The site considered here on TsaE, a tRNA threonylcarbamoyladenosine biosynthesis protein from Legionellales, posed a problem of mixed chemistry. Acidic side chains and exposed loop backbone lay close to leucines and valines, and a helical minibinder of 63 residues had to accommodate both kinds of surface. All structures and binding effects below were computed, and none was measured.

Target sequence: MRIKGYVDSEVAMMQLGAALTTCVSAGDQVFLIGGLGAGKTTLVRGFLRALGHKGTVNSPTYAMVETYNLAPFVCHHFDGYRIQNASEWLDMGIDDYVTEQAVCMIEWPQSGEAVLPSPHLRISIVVPDTAVGREVIIESDNTELNGWEQLQTCLS

Starting binder: NKEEIEKMLEELQKALEALEEMYRIVAKAPPKGEEDKDARNRALRVLKRARWKVKRRMYRLKQ

Computed backbone of the complex, before any changes:
Amino acid sequence: MRIKGYVDSEVAMMQLGAALTTCVSAGDQVFLIGGLGAGKTTLVRGFLRALGHKGTVNSPTYAMVETYNLAPFVCHHFDGYRIQNASEWLDMGIDDYVTEQAVCMIEWPQSGEAVLPSPHLRISIVVPDTAVGREVIIESDNTELNGWEQLQTCLS
Amino acid sequence: NKEEIEKMLEELQKALEALEEMYRIVAKAPPKGEEDKDARNRALRVLKRARWKVKRRMYRLKQ
């Protein structure tokens, strides 16, 4: 299942992140793909704020993971930018974070494909040729996903 | 030893292929109501997690 649309502002990206809470459940992984400054962390911030997080949300580039103890699930936010290969993903302890009680939001997942779980959602964010806003592609291997229509309402 | 690791990898590869096929079968079956849809989505998560555990074990054996 695949939707493609447009997000015209940081506020709209935050709103898309909030809408992800309707289609993501404990045990799911979300892959976030896009270049530096594309909006991956903004999307995560919207998601975490919708779950009740009040503080800052920055990409954990050096720490590689930041954990948020939220309801209805624990959320682990990963940044794989500095992780070079699958062995390094294992060495950081990825196995301890992928649990039935947690959601993993994974930025820059590409070097971990051999050892990361298959994502529930794959979200690609691209700066369009006009350099205005963002093109967003959301994919799932589940064609009967709850909350899919809510995601559609956040895209133009 | 190498021979035992190779046999384990062959068995794990067969398990991975079976899990992938099971996933495809469940994912393609249309749900028969709302309760069936929820059960279907839980089954897909279980299968996806099982596939991941097999892949991870295979990767570690190849080290």

The starting binder, the initial running best, faced the target mainly with its second helix. The first mutant combined K37G and R40Y in that helix. Both old residues lay against target E144, with K37 hydrogen-bonding to N146 and R40 to N142. Introduced into the running best, the pair produced a large loss in predicted binding. G37 made no lasting contact and Y40 only grazed the loop. Removing positive charge beside a glutamate probably hurt, and glycine may have loosened the helix.

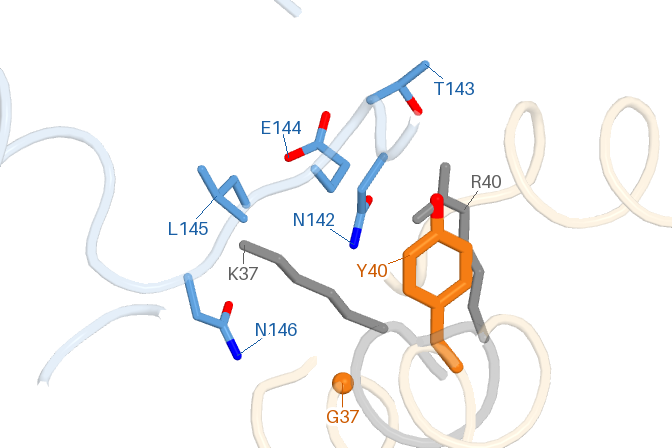
R40Y and K37G beside target N142 to N146, with old side chains gray, new ones orange and target residues blue. Here and below, any dashes link polar atoms that lie close in one sampled model; only those that persist from model to model count as bonds in the text.

R40T, K48Y, W52V and Y59Q came together. Besides the R40 contacts, they affected the salt bridge from K48 to target D141, the packing of W52 on target D95, V98, L116 and P117, and that of Y59 around target L90. Scored against the running best, this variant's predicted binding was judged far worse. It could not be placed reliably, so no single substitution could be blamed.

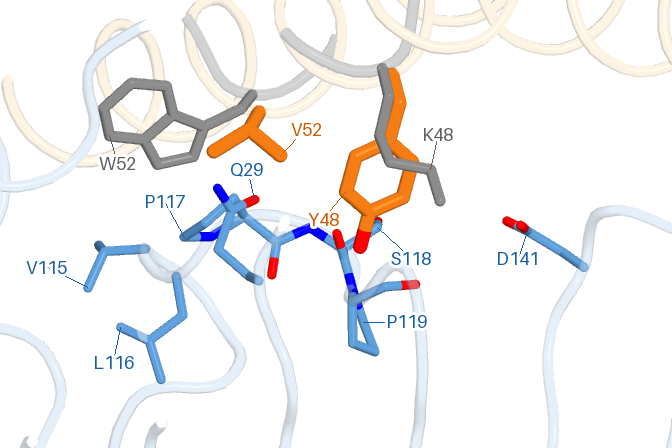
W52V and K48Y laid onto the earlier design's pose, near target V115 to P119 and D141.

R40V alone replaced the arginine that reached target N142 and E144. The computed verdict was a loss. Valine kept no stable contact, suggesting that this acidic, polar loop called for a long, positively charged side chain.

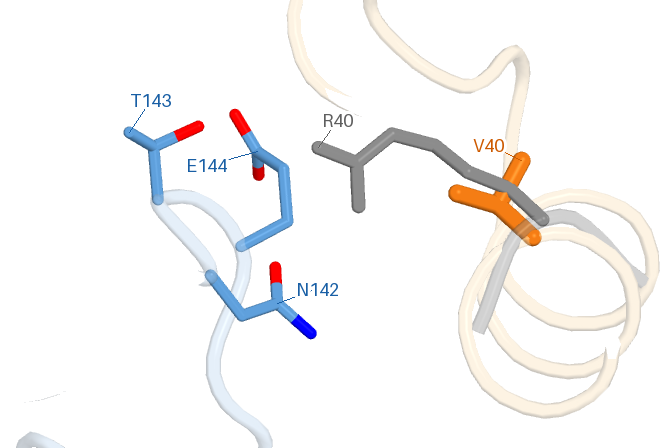
R40V beside target N142, T143 and E144.

W52F changed the tryptophan that covered target V98, L116 and P117 and hydrogen-bonded to the V115 backbone. According to the prediction, it made the binder worse at holding the target. Phenylalanine occupied the same patch, but its smaller ring lacks the indole NH, and either difference could explain the cost.

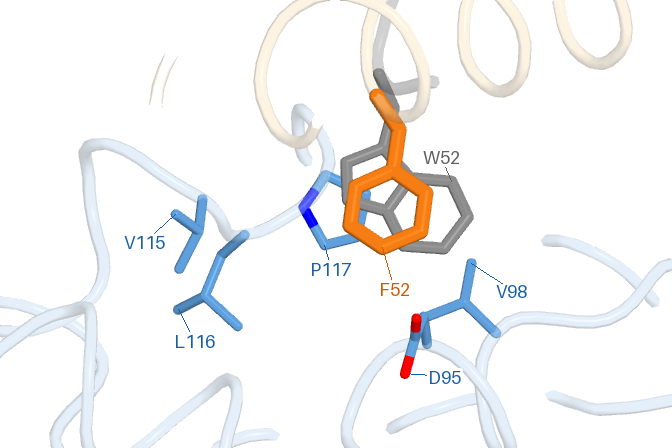
W52F against target D95, V98 and V115 to P117.

R45Q, R49K, R51M and W52M altered that tryptophan and three arginines: R45 bonded to target S25 and D28, R49 to the V98 backbone, and R51 to S118. Predicted binding by this variant trailed that of the running best by a wide margin. No dependable pose emerged, perhaps because so many anchors changed at once.

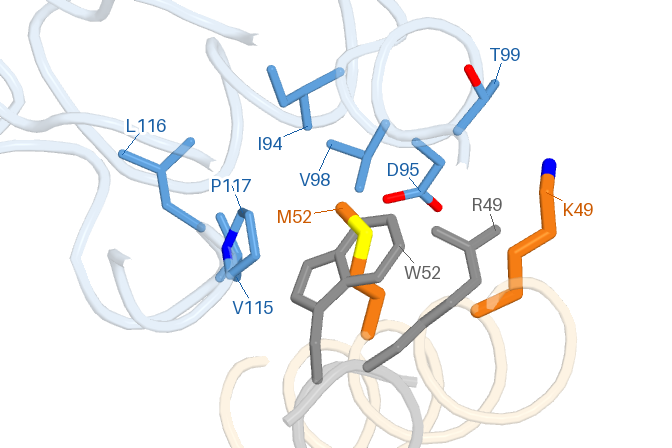
W52M and R49K near target D95, V98, T99 and V115 to P117.

R56V replaced an arginine that lay along target D95 and formed a salt bridge with it. The substitution produced a large gain in predicted binding and became part of the running best. V56 packed against target V115. A compact nonpolar group probably suited this hydrophobic neighbourhood better, and an exposed salt bridge is often worth little because water competes for both partners.

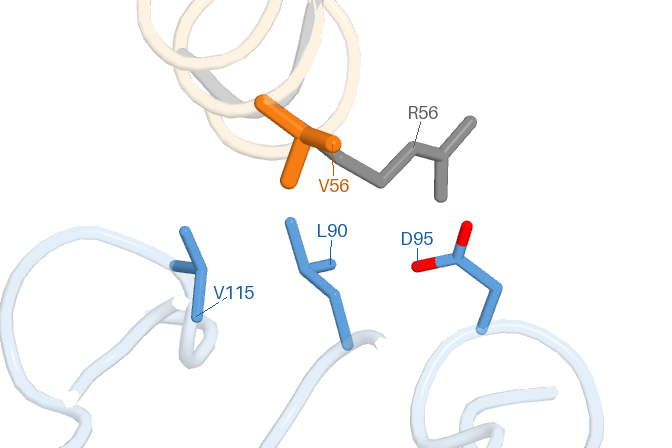
R56V among target L90, D95 and V115.

Y59H changed a tyrosine that rested on target A86, L90, A114 and V115 and hydrogen-bonded to S87. Against the running best, its modelled binding was judged worse. Histidine still reached target S87, L90 and V115 but lost the alanines and the bond to the S87 backbone, probably because its ring is smaller.

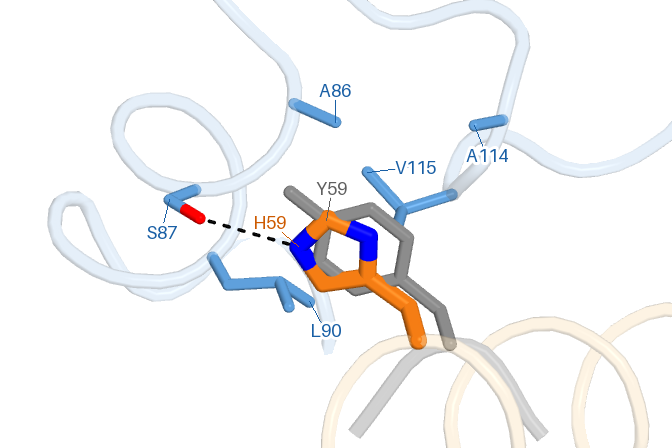
Y59H beside target A86, S87, L90, A114 and V115.

R49K was paired with Q63N. R49 had bonded to the target V98 backbone and leaned on E100, while Q63 only brushed target S87. The predicted verdict was a large loss. K49 formed a salt bridge with target E100 instead, and N63 held nothing steadily. These modest changes did not explain the size of the drop.

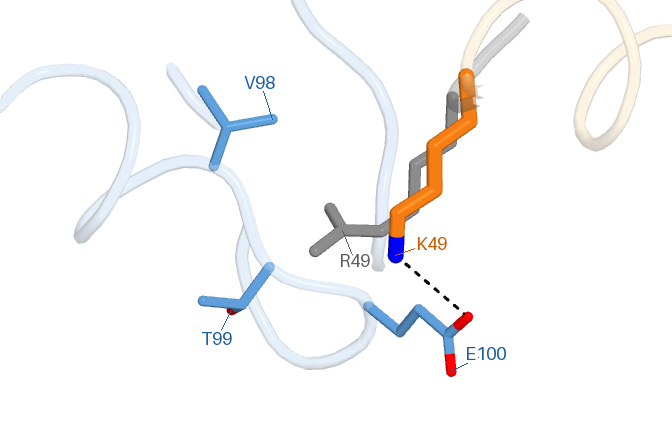
R49K near target V98, T99 and E100.

The next mutant carried P31A, K48R, R49M and W52F. P31 had touched target E144, K48 had bonded to D141 and the P119 backbone, and R49 and W52 met the target around V98. According to the prediction, the set made the binder better at holding the target, and all four were kept. A31 lost contact, R48 bridged to target D28 and lay on S118 and H120, M49 packed on V98 and T99, and F52 covered the tryptophan's patch. Since W52F alone had scored worse, its partners or the V56 background presumably compensated.

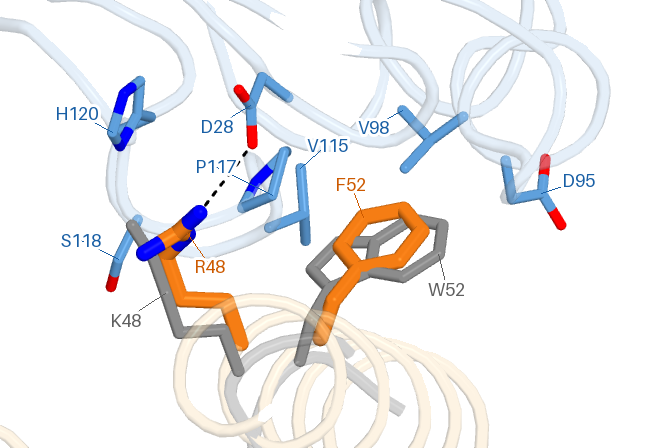
W52F and K48R with target D28, V98, V115, P117, S118 and H120.

N41E altered a residue that by then only skimmed target H120, N142 and L145. Predicted binding resembled that of the running best, and N41 stayed. Glutamate packed on target L145 but found no charged partner, consistent with a peripheral position.

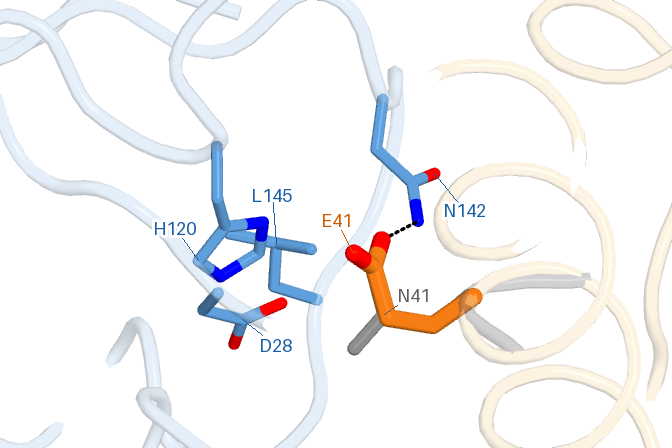
N41E near target D28, H120, N142 and L145.

R45G removed a side chain that bonded to the target A26 backbone, lay over G27 and paired with D28. It produced a large loss in computed binding. Glycine replaced none of these contacts, and its flexibility in a helix probably added to the cost.

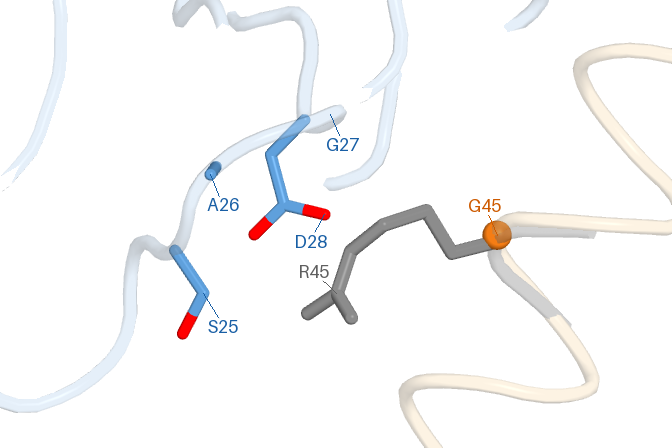
R45G opposite target S25 to D28.

A27L, in the first helix, came with R40K. The A27 backbone had bonded to target T143, and R40 to N142, T143 and the E144 backbone. This variant's predicted binding was judged better, and it became the running best. L27 packed on target D141, while K40 took over from binder K37 in a salt bridge with target E144. Either the added packing or the repositioned charge could have been responsible.

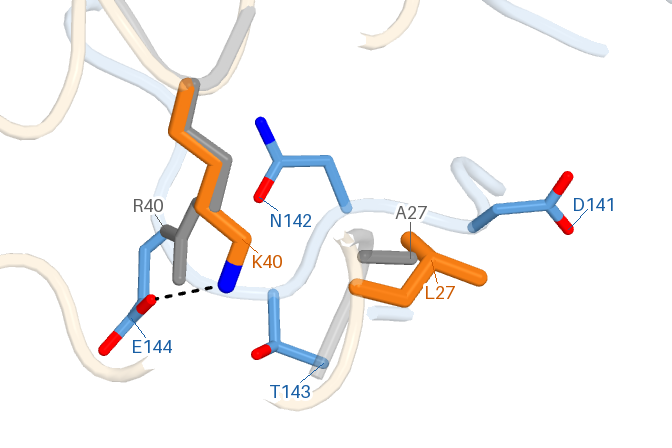
R40K and A27L beside target D141 to E144.

R51Q replaced an arginine hydrogen-bonded to target S118. The computed verdict was neutral, and R51 remained. Glutamine scarcely reached the serine, so that bond apparently contributed little.

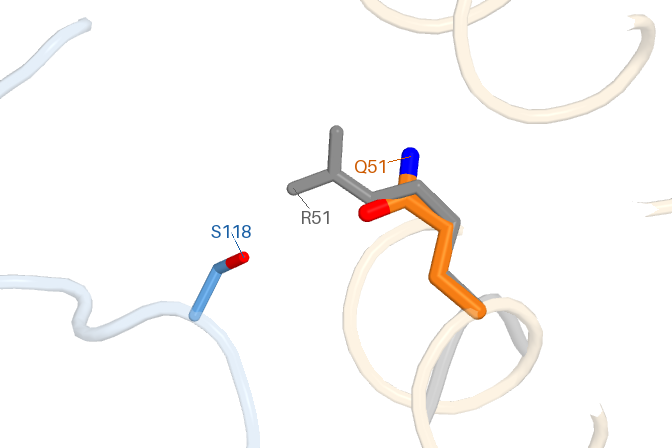
R51Q near target S118.

Y59M exchanged the tyrosine seated on target A86, S87, L90 and V115. According to the prediction, it left the binder worse at holding the target. The pose changed, bringing M59 onto target V98, T99 and E100, which suggested that the tyrosine helped fix the binder's position.

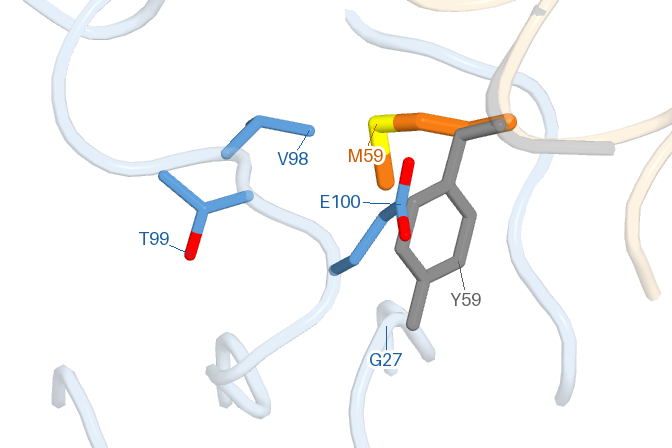
Y59M, with the old binder laid onto the new pose, near target G27 and V98 to E100.

L27A, K37R, N41S and R42A were combined. L27 had rested on target D141 and K37 on E144 and N146; N41 made only glancing contacts and R42 no steady ones. Predicted binding was comparable to that of the running best, which was retained. A27 still touched target D141 and bonded to T143, R37 added L145, S41 bonded to N142, and A42 stayed clear. Binder K40 traded its salt bridge for hydrogen bonds, so this loop seemed to accept alternative polar arrangements.

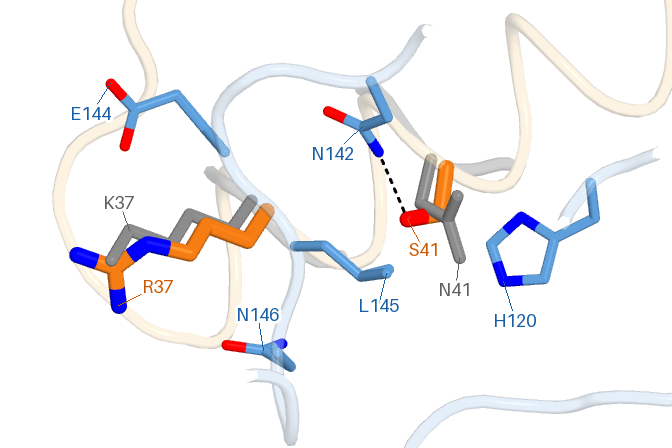
K37R and N41S near target H120, N142 and E144 to N146.

L27H, N41Y, M49F and Y59S followed. L27 had touched target D141, N41 had skimmed N142, M49 had covered V98 to E100, and Y59 sat by L90. Together they produced a large loss in predicted binding. H27 bonded to the target D141 backbone, Y41 bonded to D28, and F49 kept the methionine's contacts, but S59 hardly reached the target. The missing tyrosine was a likely contributor, though binder A31 and E34 also lost contacts.

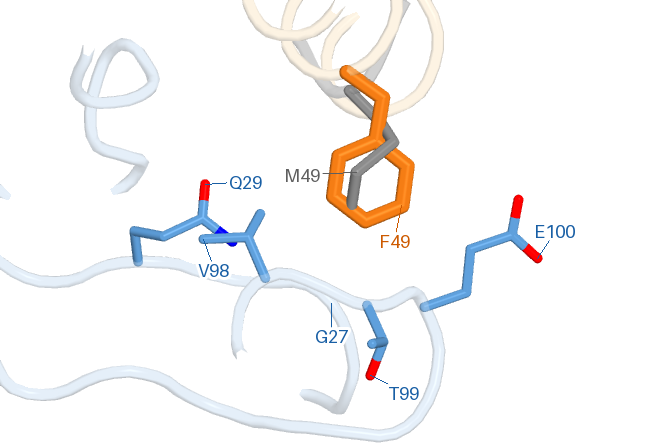
M49F beside target G27, Q29 and V98 to E100.

E34L and N41S changed a glutamate that met target N146 through packing and a backbone bond, and the lightly engaged N41. Modelled binding was judged equivalent, and neither was adopted. L34 preserved the backbone bond, which needs no particular side chain, and S41 bonded to target N142 without evident benefit.

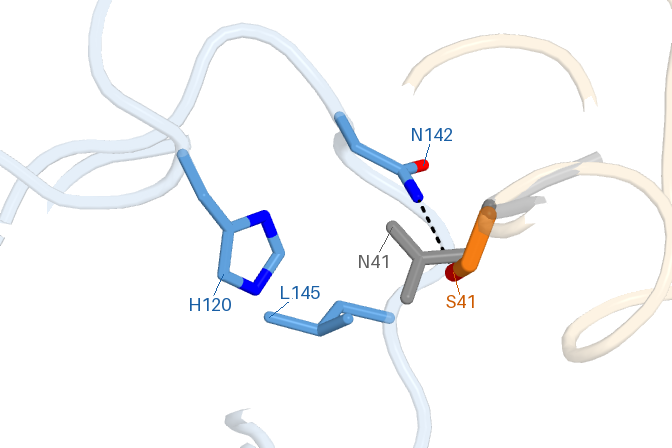
N41S near target H120, N142 and L145.

L44A, R48P, Y59L and R60D replaced residues that contacted, respectively, target N142, D28, the L90 patch and D95. The predicted verdict was a large loss. A44 withdrew to a slight touch, P48 retained only target S118, L59 only L90 and V115, and D60 nothing. A proline within the helix, lost salt bridges and an acid near target D95 were all plausible causes.

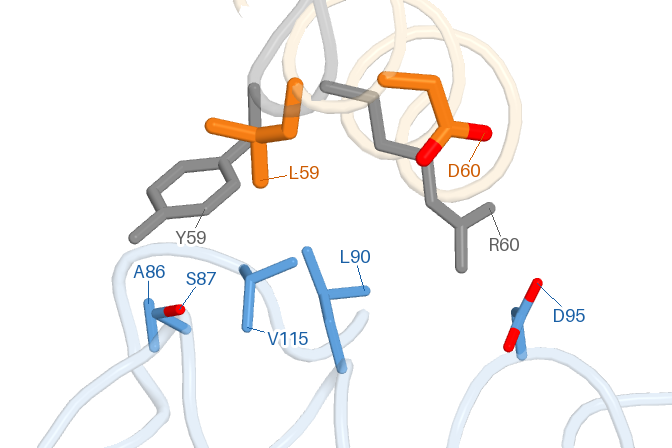
Y59L and R60D near target A86, S87, L90, D95 and V115.

L27V, E34N, L44Y and F52Y changed residues lying on target D141, N146, N142 and the V98 patch, respectively. According to the prediction, they made the binder worse at holding the target. V27 extended to target N142 and T143, Y44 bonded to H120, Y52 bonded to the V115 backbone, and N34 disengaged. The new bonds may not have offset the loss of others, including the bridge from binder K40 to target E144.

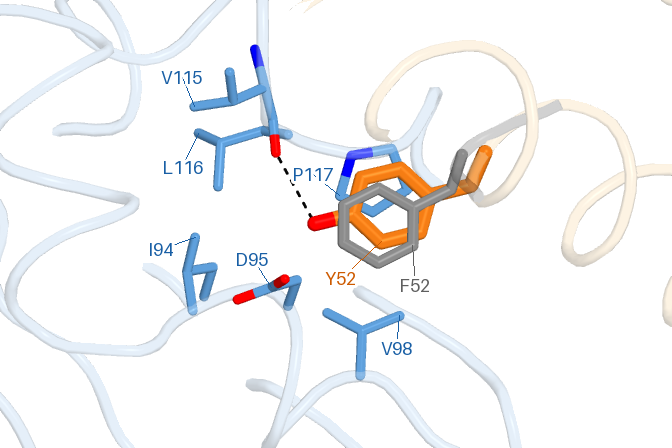
F52Y against target I94, D95, V98 and V115 to P117.

The overall best design carried A27L, P31A, R40K, K48R, R49M, W52F and R56V. It had a confidently modelled interface and was predicted to bind far better than the starting binder.

Final binder: NKEEIEKMLEELQKALEALEEMYRIVLKAPAKGEEDKDAKNRALRVLRMARFKVKVRMYRLKQ

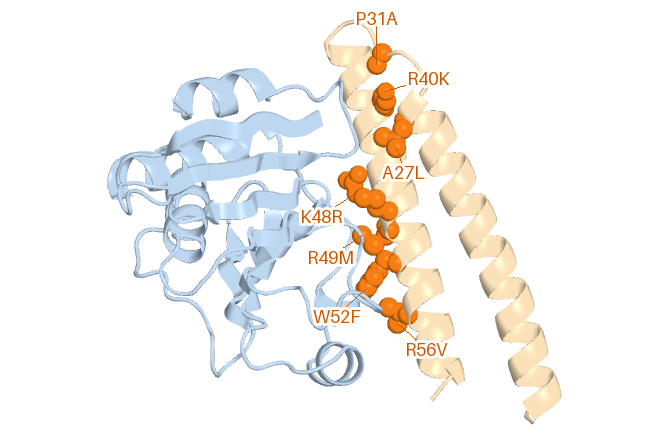
The final complex, with the target pale blue, the binder pale orange and side chains that differ from the start shown as orange spheres.

Against this target, the predictions favored nonpolar packing supported by well-placed positive charges. The hydrophobic surface around target L90, V98 and V115 suited an aromatic ring at binder position 52, valine rather than arginine at 56, and tyrosine at 59, which also bonded to the target S87 backbone. The polar side suited arginine at binder position 45, facing target D28, and lysine or arginine at 40, facing E144. Binder R48, M49 and R60 completed the interface, although their contributions were never isolated, while positions 41 and 51 tolerated the changes tried singly. The predictions argued against removing the charge at 40 or 45, shrinking Y59, putting glycine or proline into the binding helix, and assuming that an extra hydrogen bond or salt bridge must help.